The target is a dodecin domain-containing protein from Echinostoma caproni.

Target sequence: MSSVPGCRIQWDVTVEGIKSRTDVLIDKARSVYDSIAALTNPSWDEVARKLALFEADYGTERNAIDFTQHVSPDKELRQASCNAARKFSDVEVELE

Starting nanobody, numbered sequentially: QVQLVETGGGLVQAGGSLRLSCAASGNTSRIRIMGWFRQAPGKQRELVAAIVNRRVEAYADSVKGRFTISRDNTKGSVYLQMNSLKPEDTAVYYCAANTRGPFSTEFNYWGRGTQVTVSS

Predicted structure:
Amino acid sequence: MSSVPGCRIQWDVTVEGIKSRTDVLIDKARSVYDSIAALTNPSWDEVARKLALFEADYGTERNAIDFTQHVSPDKELRQASCNAARKFSDVEVELE
Amino acid sequence: QVQLVETGGGLVQAGGSLRLSCAASGNTSRIRIMGWFRQAPGKQRELVAAIVNRRVEAYADSVKGRFTISRDNTKGSVYLQMNSLKPEDTAVYYCAANTRGPFSTEFNYWGRGTQVTVSS
Repeated sequence: MSSVPGCRIQWDVTVEGIKSRTDVLIDKARSVYDSIAALTNPSWDEVARKLALFEADYGTERNAIDFTQHVSPDKELRQASCNAARKFSDVEVELE
Repeated sequence: QVQLVETGGGLVQAGGSLRLSCAASGNTSRIRIMGWFRQAPGKQRELVAAIVNRRVEAYADSVKGRFTISRDNTKGSVYLQMNSLKPEDTAVYYCAANTRGPFSTEFNYWGRGTQVTVSS
């Protein structure tokens, strides 16, 4: 990859990458809710802070993963992104 | 679309109790957080209690130990049991629902409110 020291993570969009990023994000989403469920007698401020700290990261990453199904010329990448979108919808129902 | 209707407000003596009810109707399957807010004259609306993901109850510090939020899963109703009421609890109480994404704290559906008045 880049010859620049300390370079950013290079974007490689692969089917396995989409699957891996999706699973990681879902695990993080479940972890946030598990941490909220483990609180004893929480204040709303505690709960809201946990949700808000993750909200931007979840939305940004989910949108990035979803975007591939609309723009990639590669049918396998589009299908992987579509499958990921379905997984996100399923976990959002689960976390209800 | 979600519609929320509060009942149970009224006048009560300090130290007394009151139970508020919120009936939710419409597309309620997308509700992730149900909550009670209140607004006293001249003050900003503040959250009093919320049920997150149908199981985690959270409260404002000012009402912990005195107020209890609960849910009737059969009817989809949400309740606020208010004990040991103080004059500073006097406010219009609103039921609210959050149907945004799983990490949002934005309440986007609101009832019309019910007046609670606590006399000294």

Every structure and binding effect here is computed, not measured.

## Mutant 1

Our calculations indicate that R32G with T105V favors complex formation. In CDR1, the binder gives up Arg32's hydrogen bond to the target's Glu92 backbone and its contact with Glu96. In CDR3, Val105 keeps threonine's target partners, Trp44, Ala48 and Leu51, and adds Ala52. Trading a hydroxyl for a methyl plausibly suits that greasy patch, though we can't separate the edits. Both carry forward into our template, the best design so far.

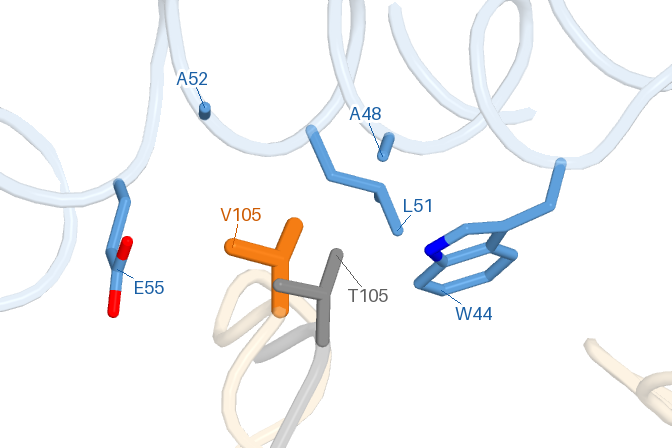
T105V, old side chain gray and new orange, with target Trp44, Ala48, Leu51 and Ala52 in blue. Each close-up shows one of several predicted models, with close polar atoms joined by dashes; a bond that most other predictions lack is treated as absent in the text.

## Mutant 2

The E57I, S104G mutant is predicted to lose affinity against the template. The binder's Glu57 only grazes target Pro42, whereas Ile57 reaches target Val47. But binder Val52 loses that same valine, binder Tyr59 loses its backbone hydrogen bond to Pro42, and Gly104 drops serine's faint contact with target Glu55. The new contact may cost more than it earns.

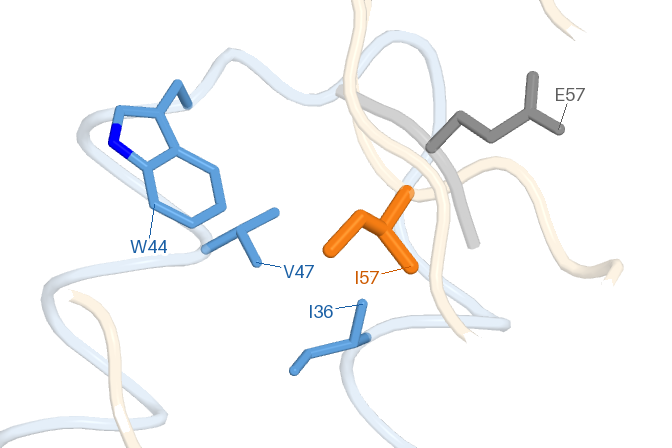
E57I beside target Ile36, Trp44 and Val47.

## Mutant 3

For E57D with F103Q, we'd expect far weaker binding than the template's. No reliable bound structure emerges. Look at what goes: binder Glu57 is peripheral, but Phe103 nestles among the target's Ala29, Val32, Tyr33, Phe54, Glu55, Tyr58 and Leu95. A polar amide in that largely hydrophobic pocket is the likelier problem.

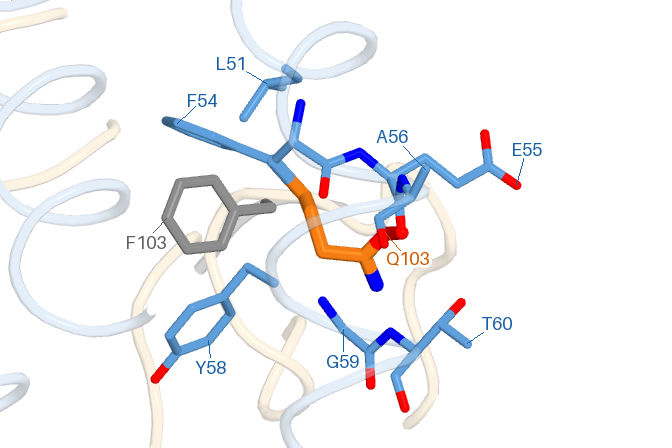
F103Q near target Phe54, Glu55 and Tyr58.

## Mutant 4

With I33M and S104G in place, the modelled binder engages the target less well than the template does. Met33 rests against target Trp44 just as isoleucine does, and position 104 still brushes target Glu55. The contacts don't explain this loss.

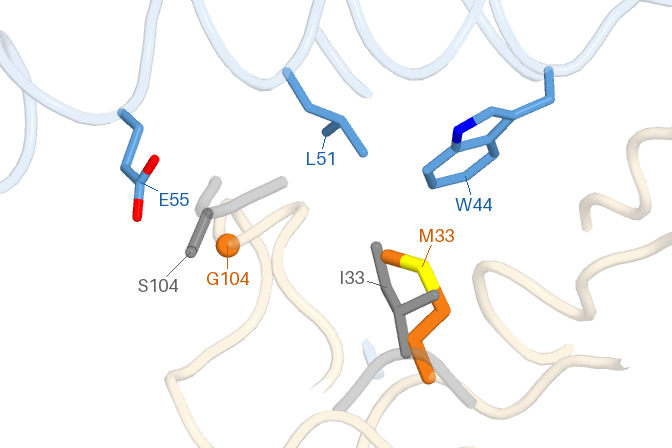
I33M and S104G with target Trp44, Leu51 and Glu55.

## Mutant 5

Relative to the template, P102L with F103W greatly weakens the predicted association. The binder's Pro102 lies against target Tyr33 and Glu92, its backbone hydrogen-bonded to that tyrosine; leucine merely skims target Glu96. Trp103 keeps most of the pocket contacts. Perhaps losing proline's rigidity while enlarging its neighbour unsettles the loop.

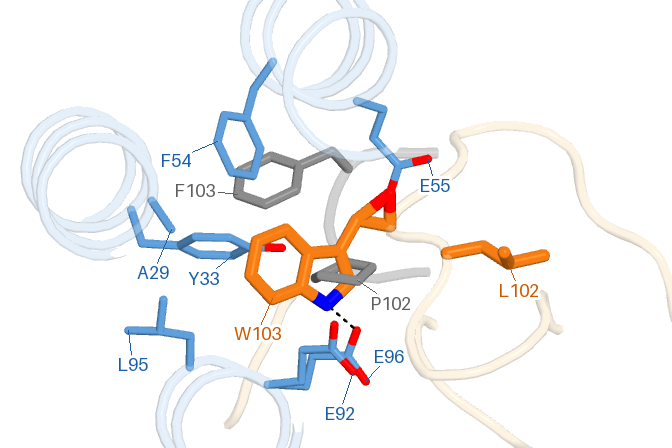
P102L and F103W among target Tyr33, Phe54, Glu92 and Glu96.

## Mutant 6

Our calculations indicate that E57Q with F103L strongly disfavors complex formation. Binder position 57 stays marginal. Leu103 holds on to the target's Tyr33, Phe54 and Tyr58 but misses the rest of the pocket, and binder Pro102 no longer leans on Tyr33. So hydrophobicity alone seems insufficient; size and shape probably matter too.

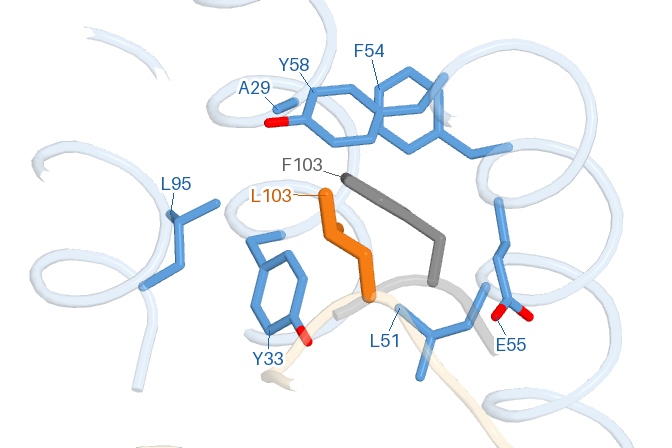
F103L with target Ala29, Tyr33, Phe54, Tyr58 and Leu95.

## Mutant 7

The I33V, F107P mutant loses predicted affinity. Both positions still meet target Trp44, and Val33 adds target Val47 and Ala48, but the binder shifts. Its framework residues Phe37 and Leu47 gain contacts, while Ala50, Val52 and Asn53 in CDR2 lose some. The smaller side chains may let it settle into a poorer fit.

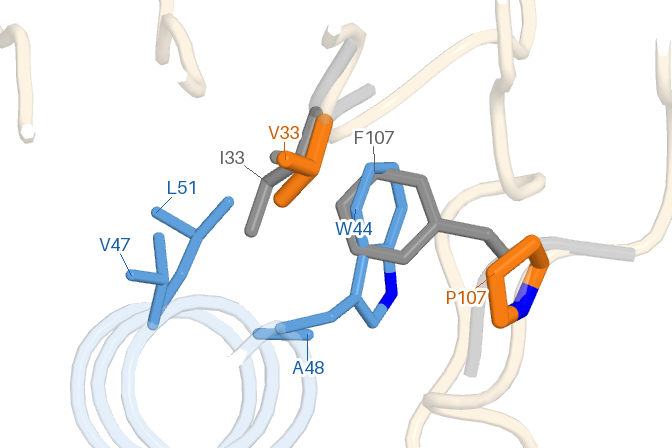
I33V and F107P near target Trp44, Val47 and Ala48, with the old binder overlaid on the new pose.

## Mutant 8

For Y59W with F107S, we'd expect binding to fall far below the template's. There, binder Tyr59 forms a backbone hydrogen bond with target Pro42, and Phe107 sits against target Trp44. The mutant can't be placed with confidence. Serine would offer Trp44 little surface, though extra bulk at 59 could also contribute.

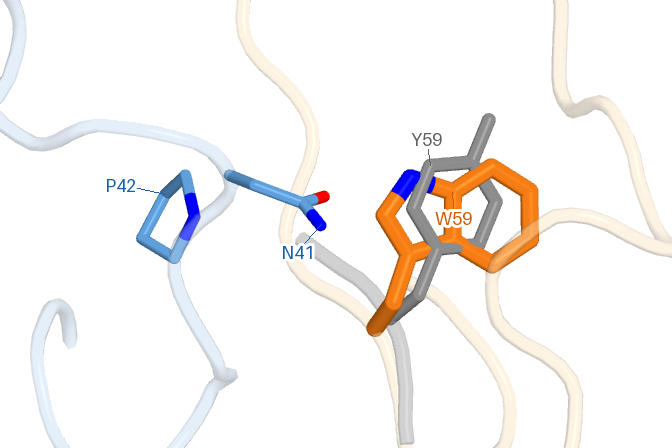
Y59W by target Asn41 and Pro42, with the mutant overlaid on the template's pose.

## Mutant 9

With P102W and F103Y in place, predicted engagement is worse than the template's. Notice the rearrangement: Trp102 takes over much of the pocket, touching target Ala29, Tyr33, Phe54 and Leu95, while Tyr103 keeps only target Phe54, Glu55 and Tyr58. The backbone hydrogen bond to Tyr33 disappears. Tryptophan may partly stand in for the missing phenylalanine.

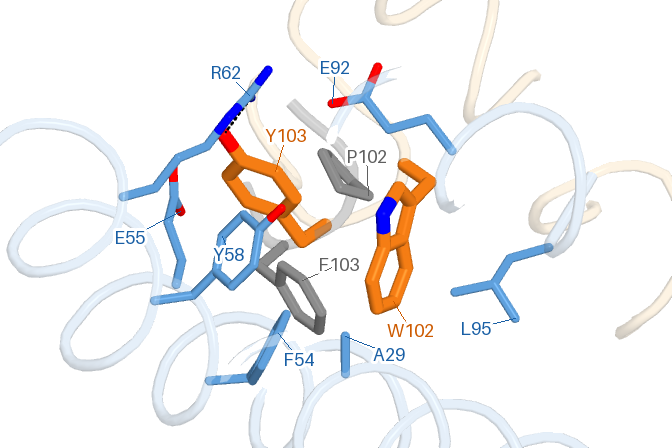
P102W and F103Y among target Ala29, Phe54, Tyr58 and Leu95.

## Mutant 10

Compared with the template, F103Y with F107N sharply weakens the computed association. The binder adopts a different pose, and neither new residue holds a lasting target contact. Adding polarity at both the pocket and target Trp44 plausibly undermines both hydrophobic anchors.

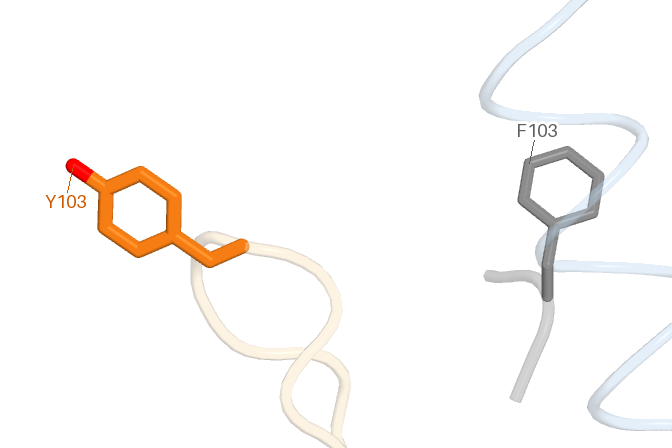
F103Y, with the old binder overlaid on the new pose and no target residue near enough to draw.

## Mutant 11

Our calculations indicate that R54N with F103Y heavily disfavors the complex, leaving no trustworthy pose. The binder loses the arginine lying against target Glu96, and its pocket-filling ring gains a hydroxyl. Lost charge attraction or an awkwardly buried polar group could each be responsible.

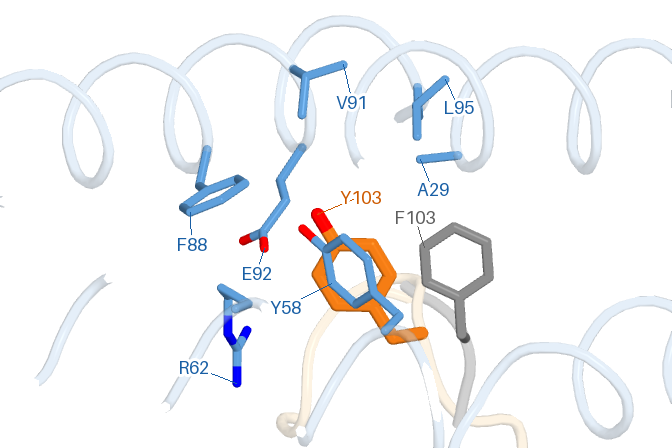
F103Y near target Ala29, Tyr58 and Leu95, with the mutant overlaid on the template's pose.

## Mutant 12

The N53D, S104T mutant suffers a large predicted loss of affinity, with no dependable structure to inspect. In the template, Ser104 hardly touches target Glu55, but Asn53 contacts target Tyr33 and Glu96 and hydrogen-bonds to the Leu95 backbone. Aspartate lacks the amide donor and would bring negative charge near Glu96, making it the likelier cause.

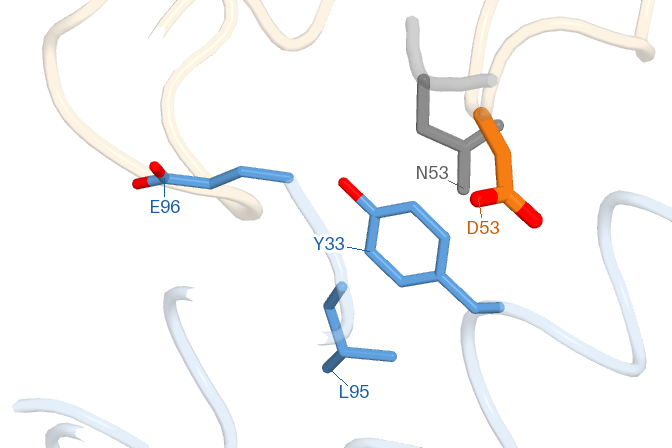
N53D beside target Tyr33, Leu95 and Glu96.

## Mutant 13

For F103V with S104N, we'd expect much weaker binding than the template's. Again, the binder finds no convincing placement. Valine is probably too short to fill phenylalanine's pocket, although we can't exclude an effect of the larger Asn104 near target Glu55.

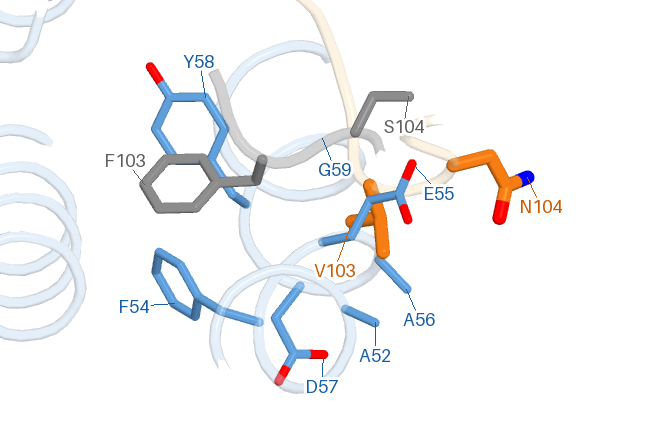
F103V and S104N near target Phe54, Glu55 and Tyr58, with the mutant overlaid on the template's pose.

## Mutant 14

With V56I and E57P in place, the binder is predicted to engage the target better than the template does. Ile56 keeps valine's target partners, Ile36 and Ala37, and Pro57, like glutamate, only grazes target Pro42. Elsewhere, binder Val52 switches from target Val47 to Tyr33, and binder Pro102 gains target Leu95. Fuller packing, a stiffer CDR2, or both may explain the gain. This becomes the template.

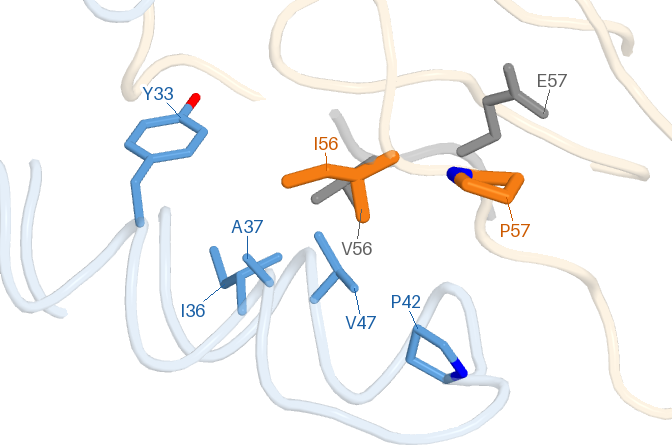
V56I and E57P with target Tyr33, Ile36, Ala37 and Pro42.

## Mutant 15

Relative to the new template, Y59W with F107N greatly weakens the modelled association. The binder sits differently: position 59 trades backbone hydrogen bonds with target Pro42 and Trp44 for a glancing contact with Asn41, and position 107 leaves Trp44. This again suggests that the tryptophan needs nonpolar cover, though either edit could matter.

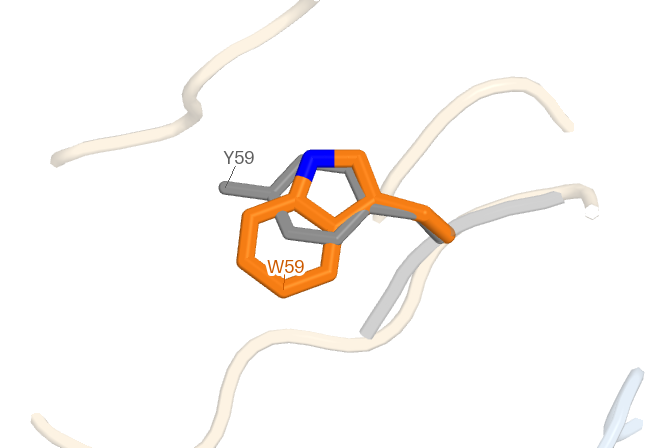
Y59W, with the old binder overlaid on the new pose and no target residue within drawing range.

## Mutant 16

Our calculations indicate that N53V with Y59R strongly disfavors complex formation. Val53 touches target Glu96 but loses asparagine's contact with target Tyr33 and its hydrogen bond to Leu95, which a valine side chain cannot make. Arg59 keeps the backbone bond to target Trp44 but not to Pro42. Together, those losses probably loosen CDR2, and the template stands.

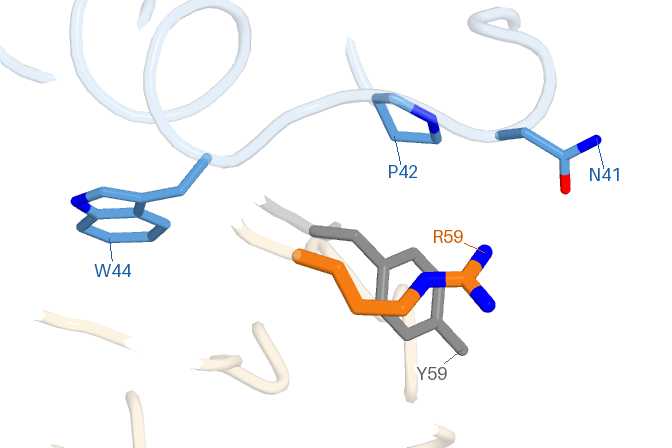
Y59R beside target Asn41, Pro42 and Trp44.

## What this target wants

The best design is mutant 14, carrying R32G, V56I, E57P and T105V, and it is predicted to bind far better than the start.

Final sequence: QVQLVETGGGLVQAGGSLRLSCAASGNTSRIGIMGWFRQAPGKQRELVAAIVNRRIPAYADSVKGRFTISRDNTKGSVYLQMNSLKPEDTAVYYCAANTRGPFSVEFNYWGRGTQVTVSS

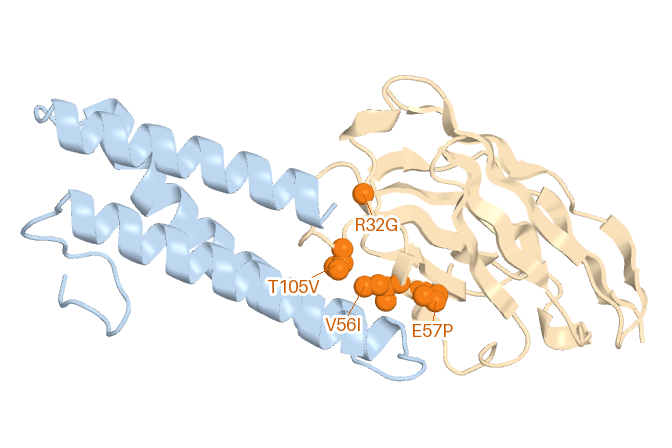
The final complex, target pale blue and binder pale orange, with side chains changed from the start as orange spheres.

Because the edits come in pairs, our lessons about single positions are inferences. The predictions favor two hydrophobic anchors. Binder Phe103 fills the pocket lined by target Tyr33, Phe54 and Tyr58, with rigid Pro102 beside it. Binder Ile33, Leu47, Ala50, Ala58, Val105 and Phe107 surround target Trp44 with nonpolar surface.

In CDR2, the predictions favor Asn53's amide at the target's Leu95 backbone, and Tyr59, whose backbone pairs with target Pro42 and Trp44. The gains accompany modest increases in hydrophobicity, Val105 and Ile56, paired respectively with Gly32 and Pro57.

And what should we avoid? Every mutant replacing binder Phe103 fares worse in the predictions, even with another aromatic. So do those with small or polar residues at 107, bulky ones at 102, or replacements for Asn53, Tyr59, Ile33 or even the lightly engaged Ser104. The predictions favor keeping the anchors and hydrogen bonds intact, and refining the packing around them.